Designing a minibinder against D-ribose pyranase

The target is D-ribose pyranase, or possibly one domain of it: MKRTALLHADLSRAIAALGHGDMIVIGDAGLPIPPGPLRIDLAVTPGLPAVADVLAAVLSEMQVERALVATEAVERAGGALPGWAGALPVAPQTLSHEEFKRLTRDARAVVRTGECTPYANVILCAGVTF

The starting binder has 74 residues: DEELEEEIMELARELGLDEEKIREILAWARRYRDEQGSARAEAKYRAALRWLLAMMRRYRARRREEEAYEAAYN

The site combines a nonpolar patch, including target Leu7, Leu42, Val44, Leu48 and Pro49, with the charged target residues Asp10, Arg13, Asp41, Asp53 and Glu61. The binder meets it with its second and third helices and a loop. Every structure and outcome here is computed, and none is measured.

Step 1. Is M55Y harmful or helpful to the starting binder, our first working design?

Result: Harmful, the prediction suggests. Binder Met55, in the third helix, rests against target Pro49 and Asp53. With tyrosine the binder cannot be placed reliably, perhaps because a rigid ring needs too much room.

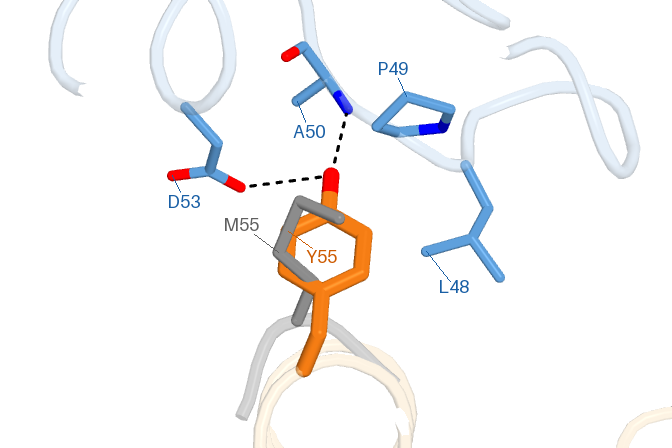
M55Y, with the old side chain gray, the new one orange, and target Leu48, Pro49, Ala50 and Asp53 blue. Throughout, dashed lines are the polar contacts of just the one model drawn; some don't hold up in repeat predictions, and the text doesn't count them.

Step 2. What does R62L do to affinity?

Result: Nothing discernible is predicted. Binder Arg62, in the third helix, hydrogen-bonds to the backbone of target Gly47. Leucine makes no lasting contact, so that bond seems dispensable here. Ties, like losses, leave the working design unchanged.

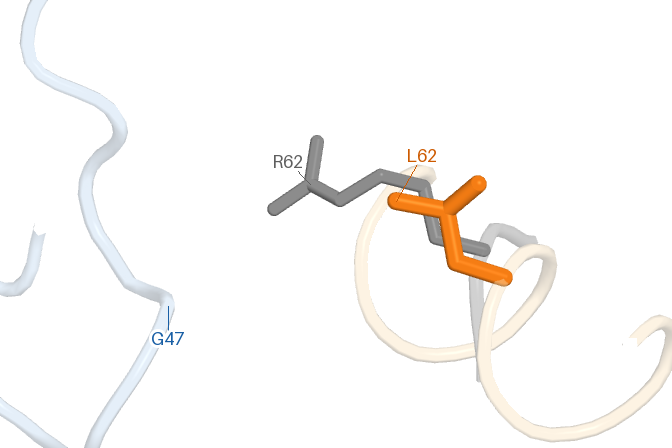
R62L beside target Gly47.

Step 3. Does A48N push affinity up or down?

Result: Neither direction, as modelled. Binder Ala48, in the third helix, touches target Leu7. Asparagine also reaches target Ala5 and Leu6, hydrogen-bonding to the latter's backbone. The cost of stripping water from its amide may cancel the gain.

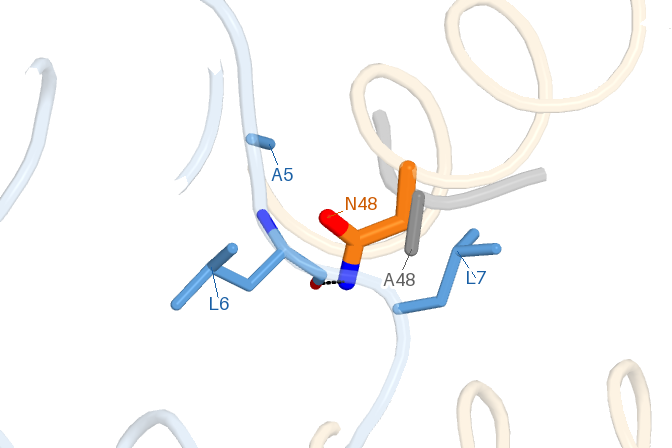
A48N with target Ala5, Leu6 and Leu7.

Step 4. Is the L17N, Y32F, M55F variant a stronger binder than the working design?

Result: No, it is predicted to be weaker. Binder Leu17, in the loop, covers target Val44, Thr45 and Leu48, and binder Tyr32, in the second helix, meets target Ala9. The variant has no trustworthy placement. A polar loop residue or another ring at 55 could be responsible.

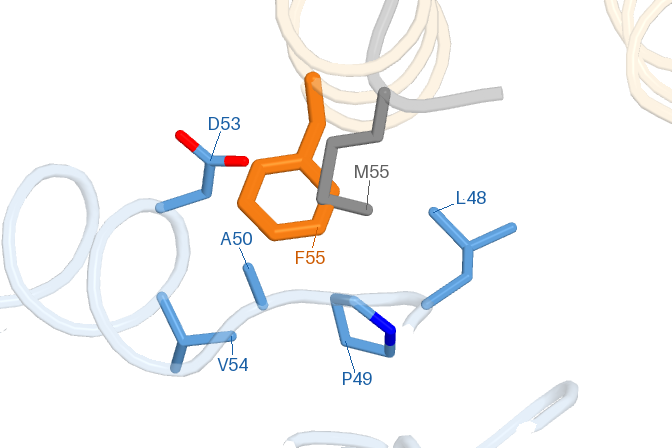
M55F near target Leu48, Pro49 and Asp53.

Step 5. Is I25F harmful or helpful?

Result: Neither, by prediction. This second-helix position trades target Leu7 for Val44, and the binder shifts. Binder Leu52 and Met56 gain target Leu48, while binder Leu17 and Lys21 lose target Val44, and the lysine's bond to target Asp41 breaks. Gains and losses seem to balance.

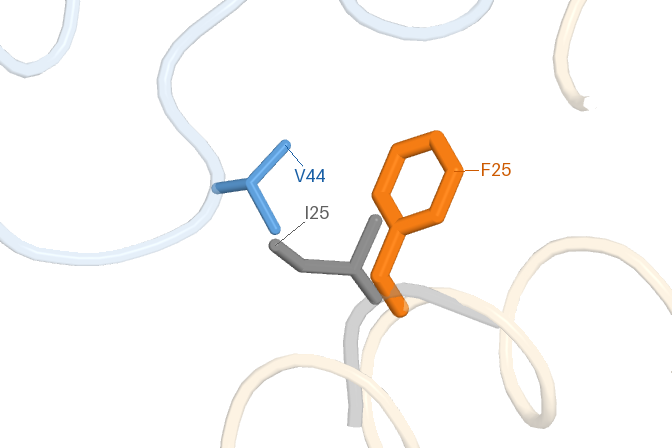
I25F beside target Val44, with the old binder laid onto the new pose.

Step 6. How does L52M affect affinity?

Result: No clear change is computed. Binder Leu52, in the third helix, touches target Leu7. Methionine gives up that contact, as does binder Ile25, while binder Met55 picks up target Leu48, possibly in compensation.

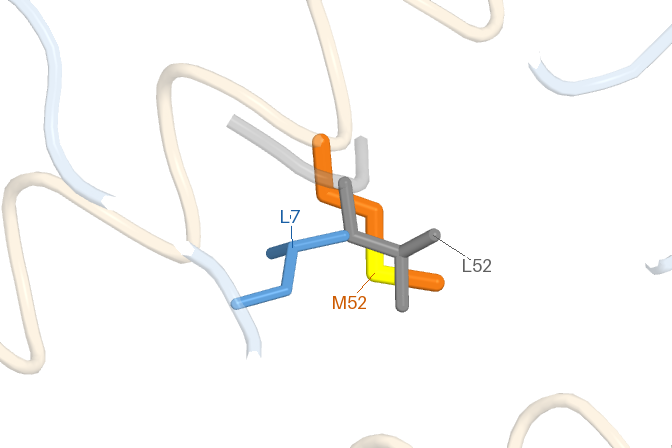
L52M with target Leu7.

Step 7. Do A48V, M55H and Y59E push affinity up or down?

Result: Down, in the prediction, with no convincing complex. Binder Tyr59, in the third helix, lies against target Thr45 and Leu48, where glutamate would bring charge to a largely nonpolar surface. Valine near target Leu7 or histidine near target Pro49 might also fit poorly.

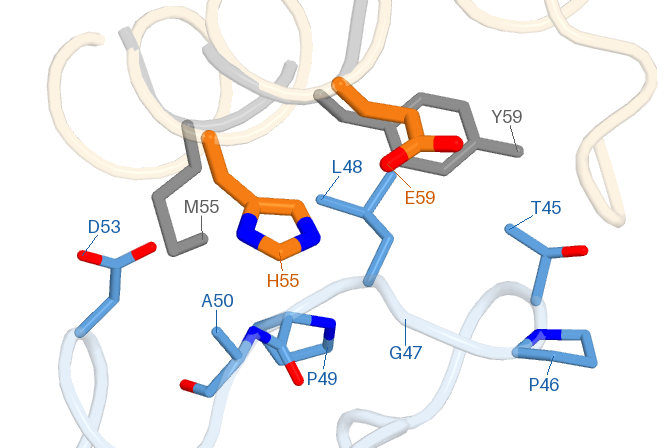
M55H and Y59E laid onto the earlier pose, near target Thr45, Leu48, Pro49 and Asp53.

Step 8. Does the I25F, E35H, R62K variant bind more strongly than the working design?

Result: No, weaker binding is expected, and its placement is uncertain. Binder Glu35, in the second helix, forms a salt bridge with target Arg13 that histidine cannot replace. That is a plausible cause, though the three substitutions are not separated.

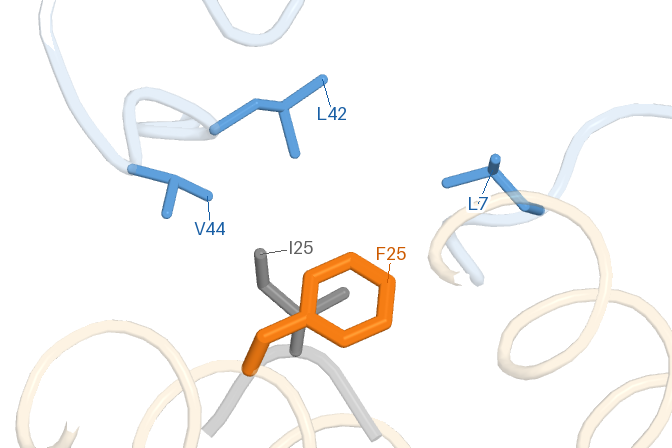
I25F among target Leu7, Leu42 and Val44.

Step 9. Are I22V, L52I and Y59Q together harmful or helpful?

Result: Harmful, as modelled, with no dependable binding arrangement. The original binder residues cover target Val44, Leu7, and Thr45 with Leu48, respectively. Shrinking or reshaping all three may loosen the nonpolar fit too much.

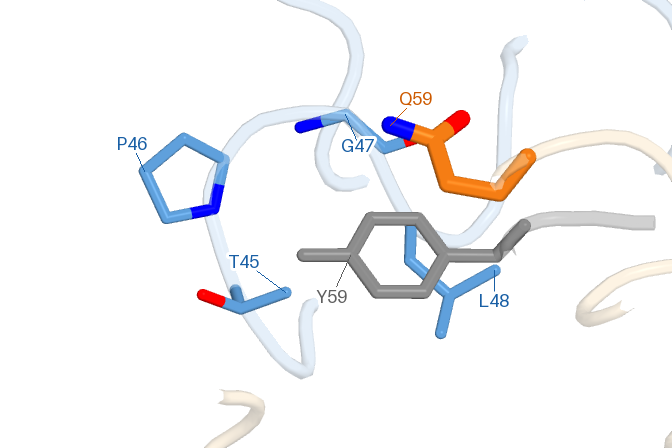
Y59Q beside target Thr45, Pro46, Gly47 and Leu48.

Step 10. What effect does K21M have on affinity?

Result: Predicted affinity decreases. Binder Lys21, in the second helix, lies along target Leu42 and Val44 and donates a hydrogen bond to the backbone of target Asp41. Methionine has no such donor, which may be why the variant finds no reliable position.

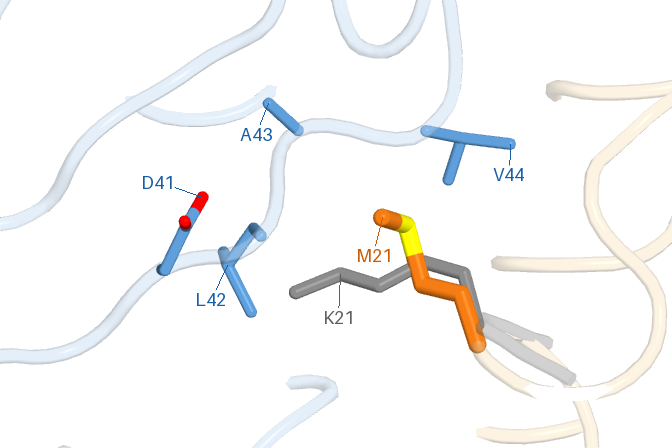
K21M laid onto the earlier pose, with target Asp41, Leu42, Ala43 and Val44.

Step 11. Would you expect Y59F to move affinity up or down?

Result: Neither direction, by prediction. Phenylalanine keeps target Thr45 and Leu48 and adds Gly47, while binder Trp51 gains target Ala5. The ring appears sufficient without its hydroxyl.

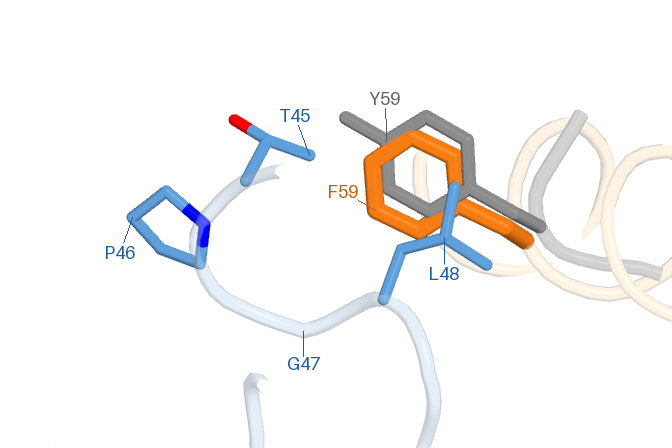
Y59F with target Thr45, Pro46, Gly47 and Leu48.

Step 12. Is the M55V variant a stronger binder than the working design?

Result: Yes, it is predicted to be stronger, and it becomes the working design. Valine touches target Pro49 and Asp53 just as methionine does, so the contacts do not explain the gain. A compact side chain may let the helix settle more comfortably.

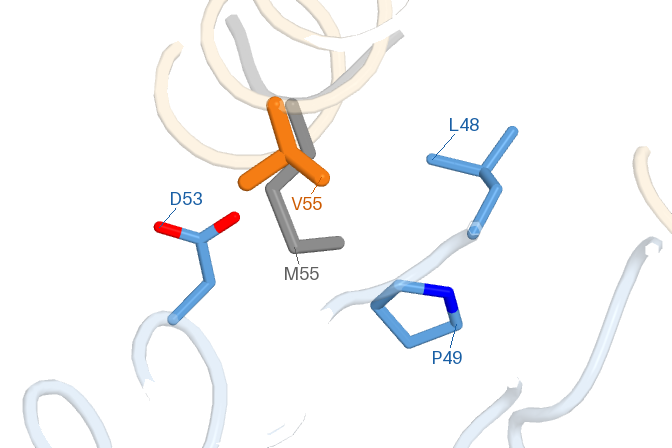
M55V beside target Leu48, Pro49 and Asp53.

Step 13. Is K21R harmful or helpful?

Result: Helpful, the prediction suggests, and it is carried forward. Arginine keeps the contact with target Val44 and the bond to the Asp41 backbone, adding a bond to the backbone of target Ala43 and a salt bridge with Asp41. Its broad charged tip can serve several acceptors at once, which probably explains the gain.

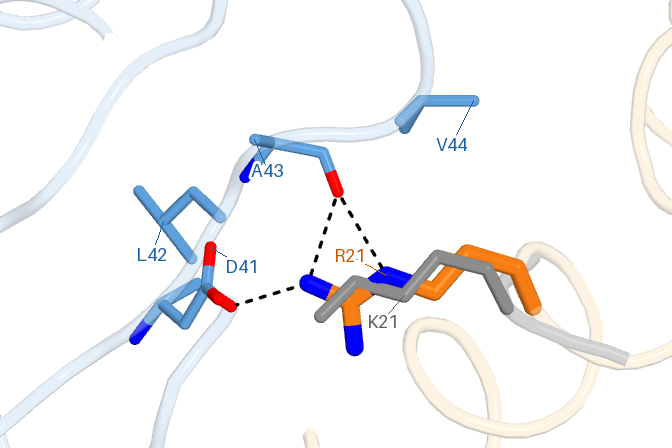
K21R with target Asp41, Leu42, Ala43 and Val44.

Step 14. How does R62Q affect affinity?

Result: Computed affinity decreases, so arginine stays. Glutamine loses the bond to target Gly47 and finds no stable replacement. Leucine loses it without penalty in step 2, on an earlier design, so that bond alone is an incomplete explanation.

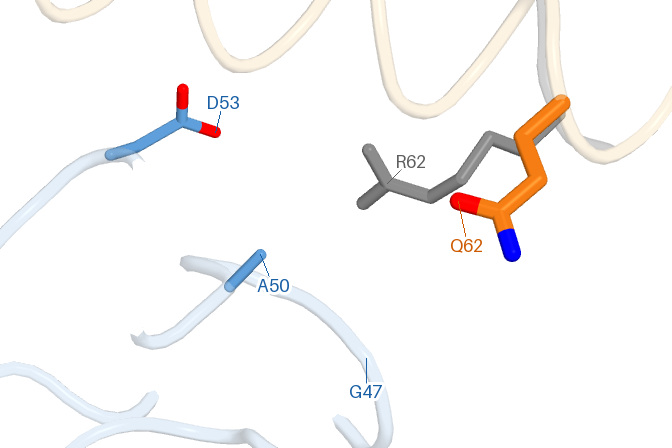
R62Q near target Gly47, Ala50 and Asp53.

Step 15. Do I25L, W28E and K44M push affinity up or down?

Result: Neither direction, as modelled, and none is kept. Binder Leu25 holds target Leu7 and adds Leu42. Replacing binder Trp28, in the second helix, keeps target His8 but gives up Leu42 and puts a negative charge near target Asp10. Replacing binder Lys44, in the third, removes a salt bridge with target Glu61. The leucine may offset these losses.

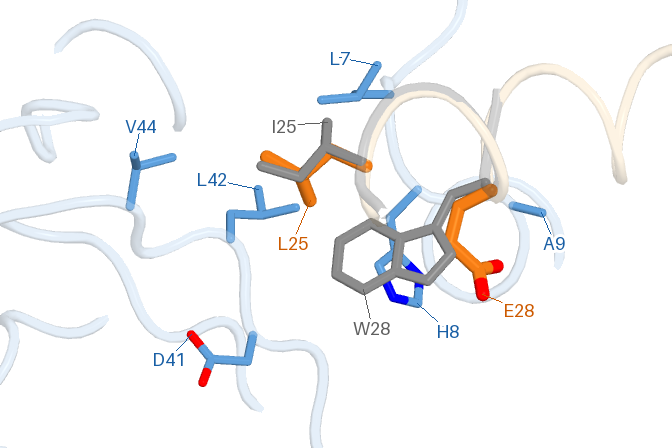
W28E and I25L with target Leu7, His8, Asp41 and Leu42.

Step 16. Is the W28E, A48S, V55M variant a stronger binder than the working design?

Result: No, it is expected to be weaker. Binder Glu28 only grazes target His8 and loses Leu42, and binder Met55 keeps target Asp53 but loses Pro49. A new hydrogen bond from binder Ser48 to the backbone of target Leu6 apparently cannot compensate.

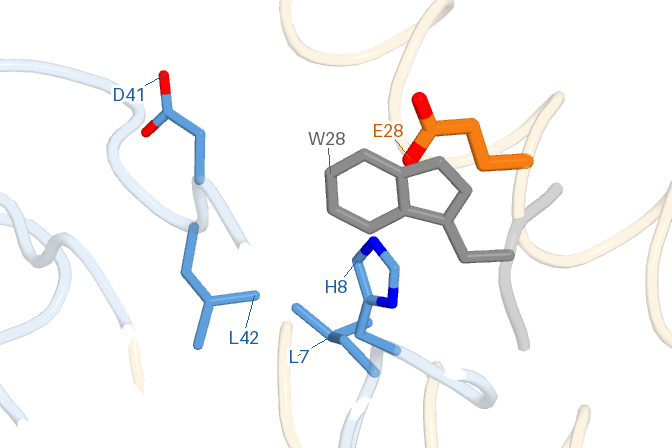
W28E beside target Leu7, His8, Asp41 and Leu42.

Step 17. Is Q36E harmful or helpful?

Result: Neither, by prediction. At this second-helix position neither side chain keeps hold of the target, so the added charge probably has little to act on.

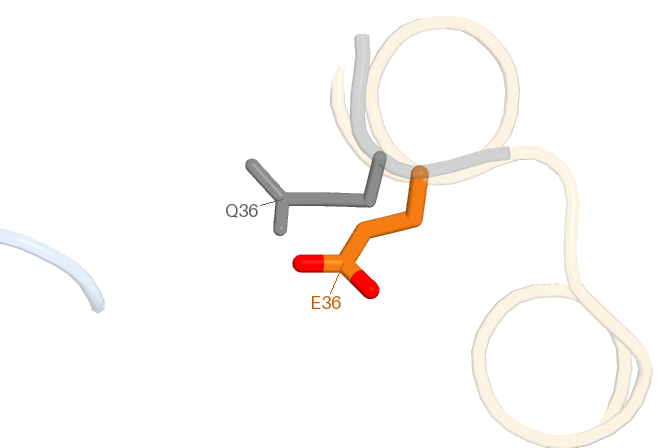
Q36E, with no target residue close enough to draw.

Step 18. What do I25L, A54M and V55A do to affinity?

Result: Predicted affinity increases, and all three join the working design. Binder Leu25 retains target Leu7. Binder Met54 reaches target Asp53, where alanine has no lasting contact, while binder Ala55 only brushes target Leu48 and Asp53. Binder Trp51 now meets target Pro49, though binder Lys44 and Ala48 lose target Ala5. Moving bulk from 55 to 54 may improve the fit, but no single substitution can take the credit.

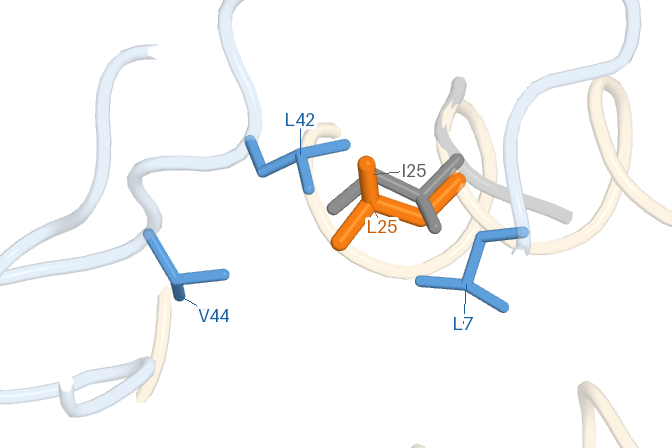
I25L among target Leu7, Leu42 and Val44.

Step 19. Do W28E, A48S and W51F move affinity up or down?

Result: Down, as computed. Binder Trp51, in the third helix, spans target Leu7, Pro49, Asp53, Val54 and Ala57 and hydrogen-bonds to the Asp53 backbone. Phenylalanine, smaller and lacking a donor, loses that bond and Pro49. Binder Glu28 loses target Asp41 and Leu42, while binder Ser48 again bonds to target Leu6. Losing either tryptophan could explain the decline.

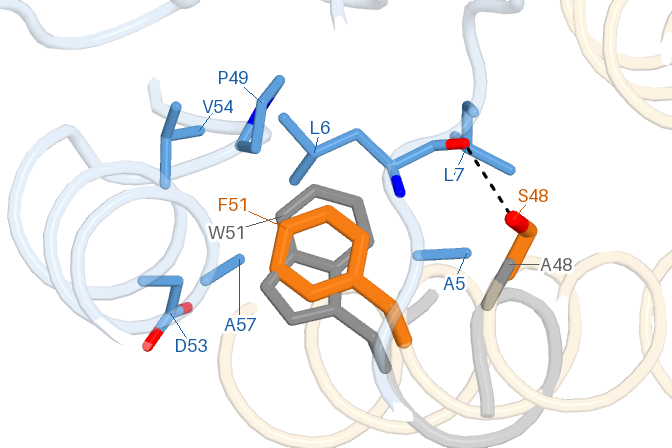
W51F and A48S with target Leu6, Leu7, Pro49 and Asp53.

The best design comes from step 18 and carries K21R, I25L, A54M and M55A relative to the start. It is predicted to bind far better than the starting binder, through a confidently modelled interface.

Its sequence is: DEELEEEIMELARELGLDEERIRELLAWARRYRDEQGSARAEAKYRAALRWLLMAMRRYRARRREEEAYEAAYN

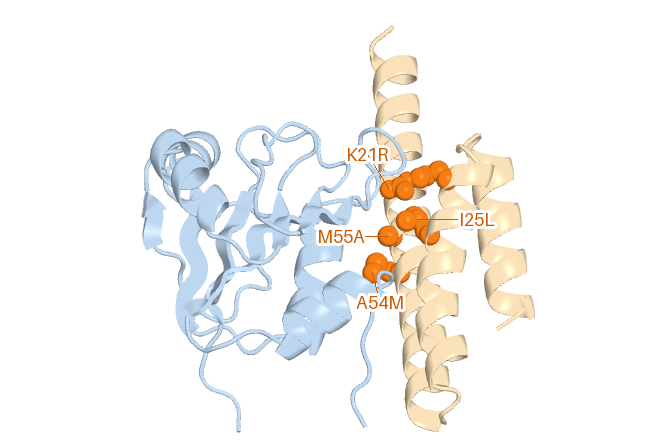
The final complex, with the target pale blue, the binder pale orange and side chains that differ from the start as orange spheres.

Against this target, the predictions favor nonpolar cover for target Leu7, Val44 and Leu48, supplied by binder Leu17, Ile22, Leu25, Trp51 and Leu52 and an aromatic ring at 59. They favor arginine at binder position 21, engaging both the backbone and the charge of target Asp41, and a small side chain at 55, either valine or, alongside Met54 and Leu25, alanine. Tryptophans at binder positions 28 and 51 seem worth keeping, although the evidence comes from combined substitutions. Binder Arg31, Glu35, Lys44 and Arg58 pair with target Asp10, Arg13, Glu61 and Asp53, respectively, but their individual worth is untested.

In the binder, the predictions argue against rings at 55, methionine at 21, glutamine at 62 and, less certainly, polar replacements at 17 and 59. They show no reward for an extra hydrogen bond from position 48.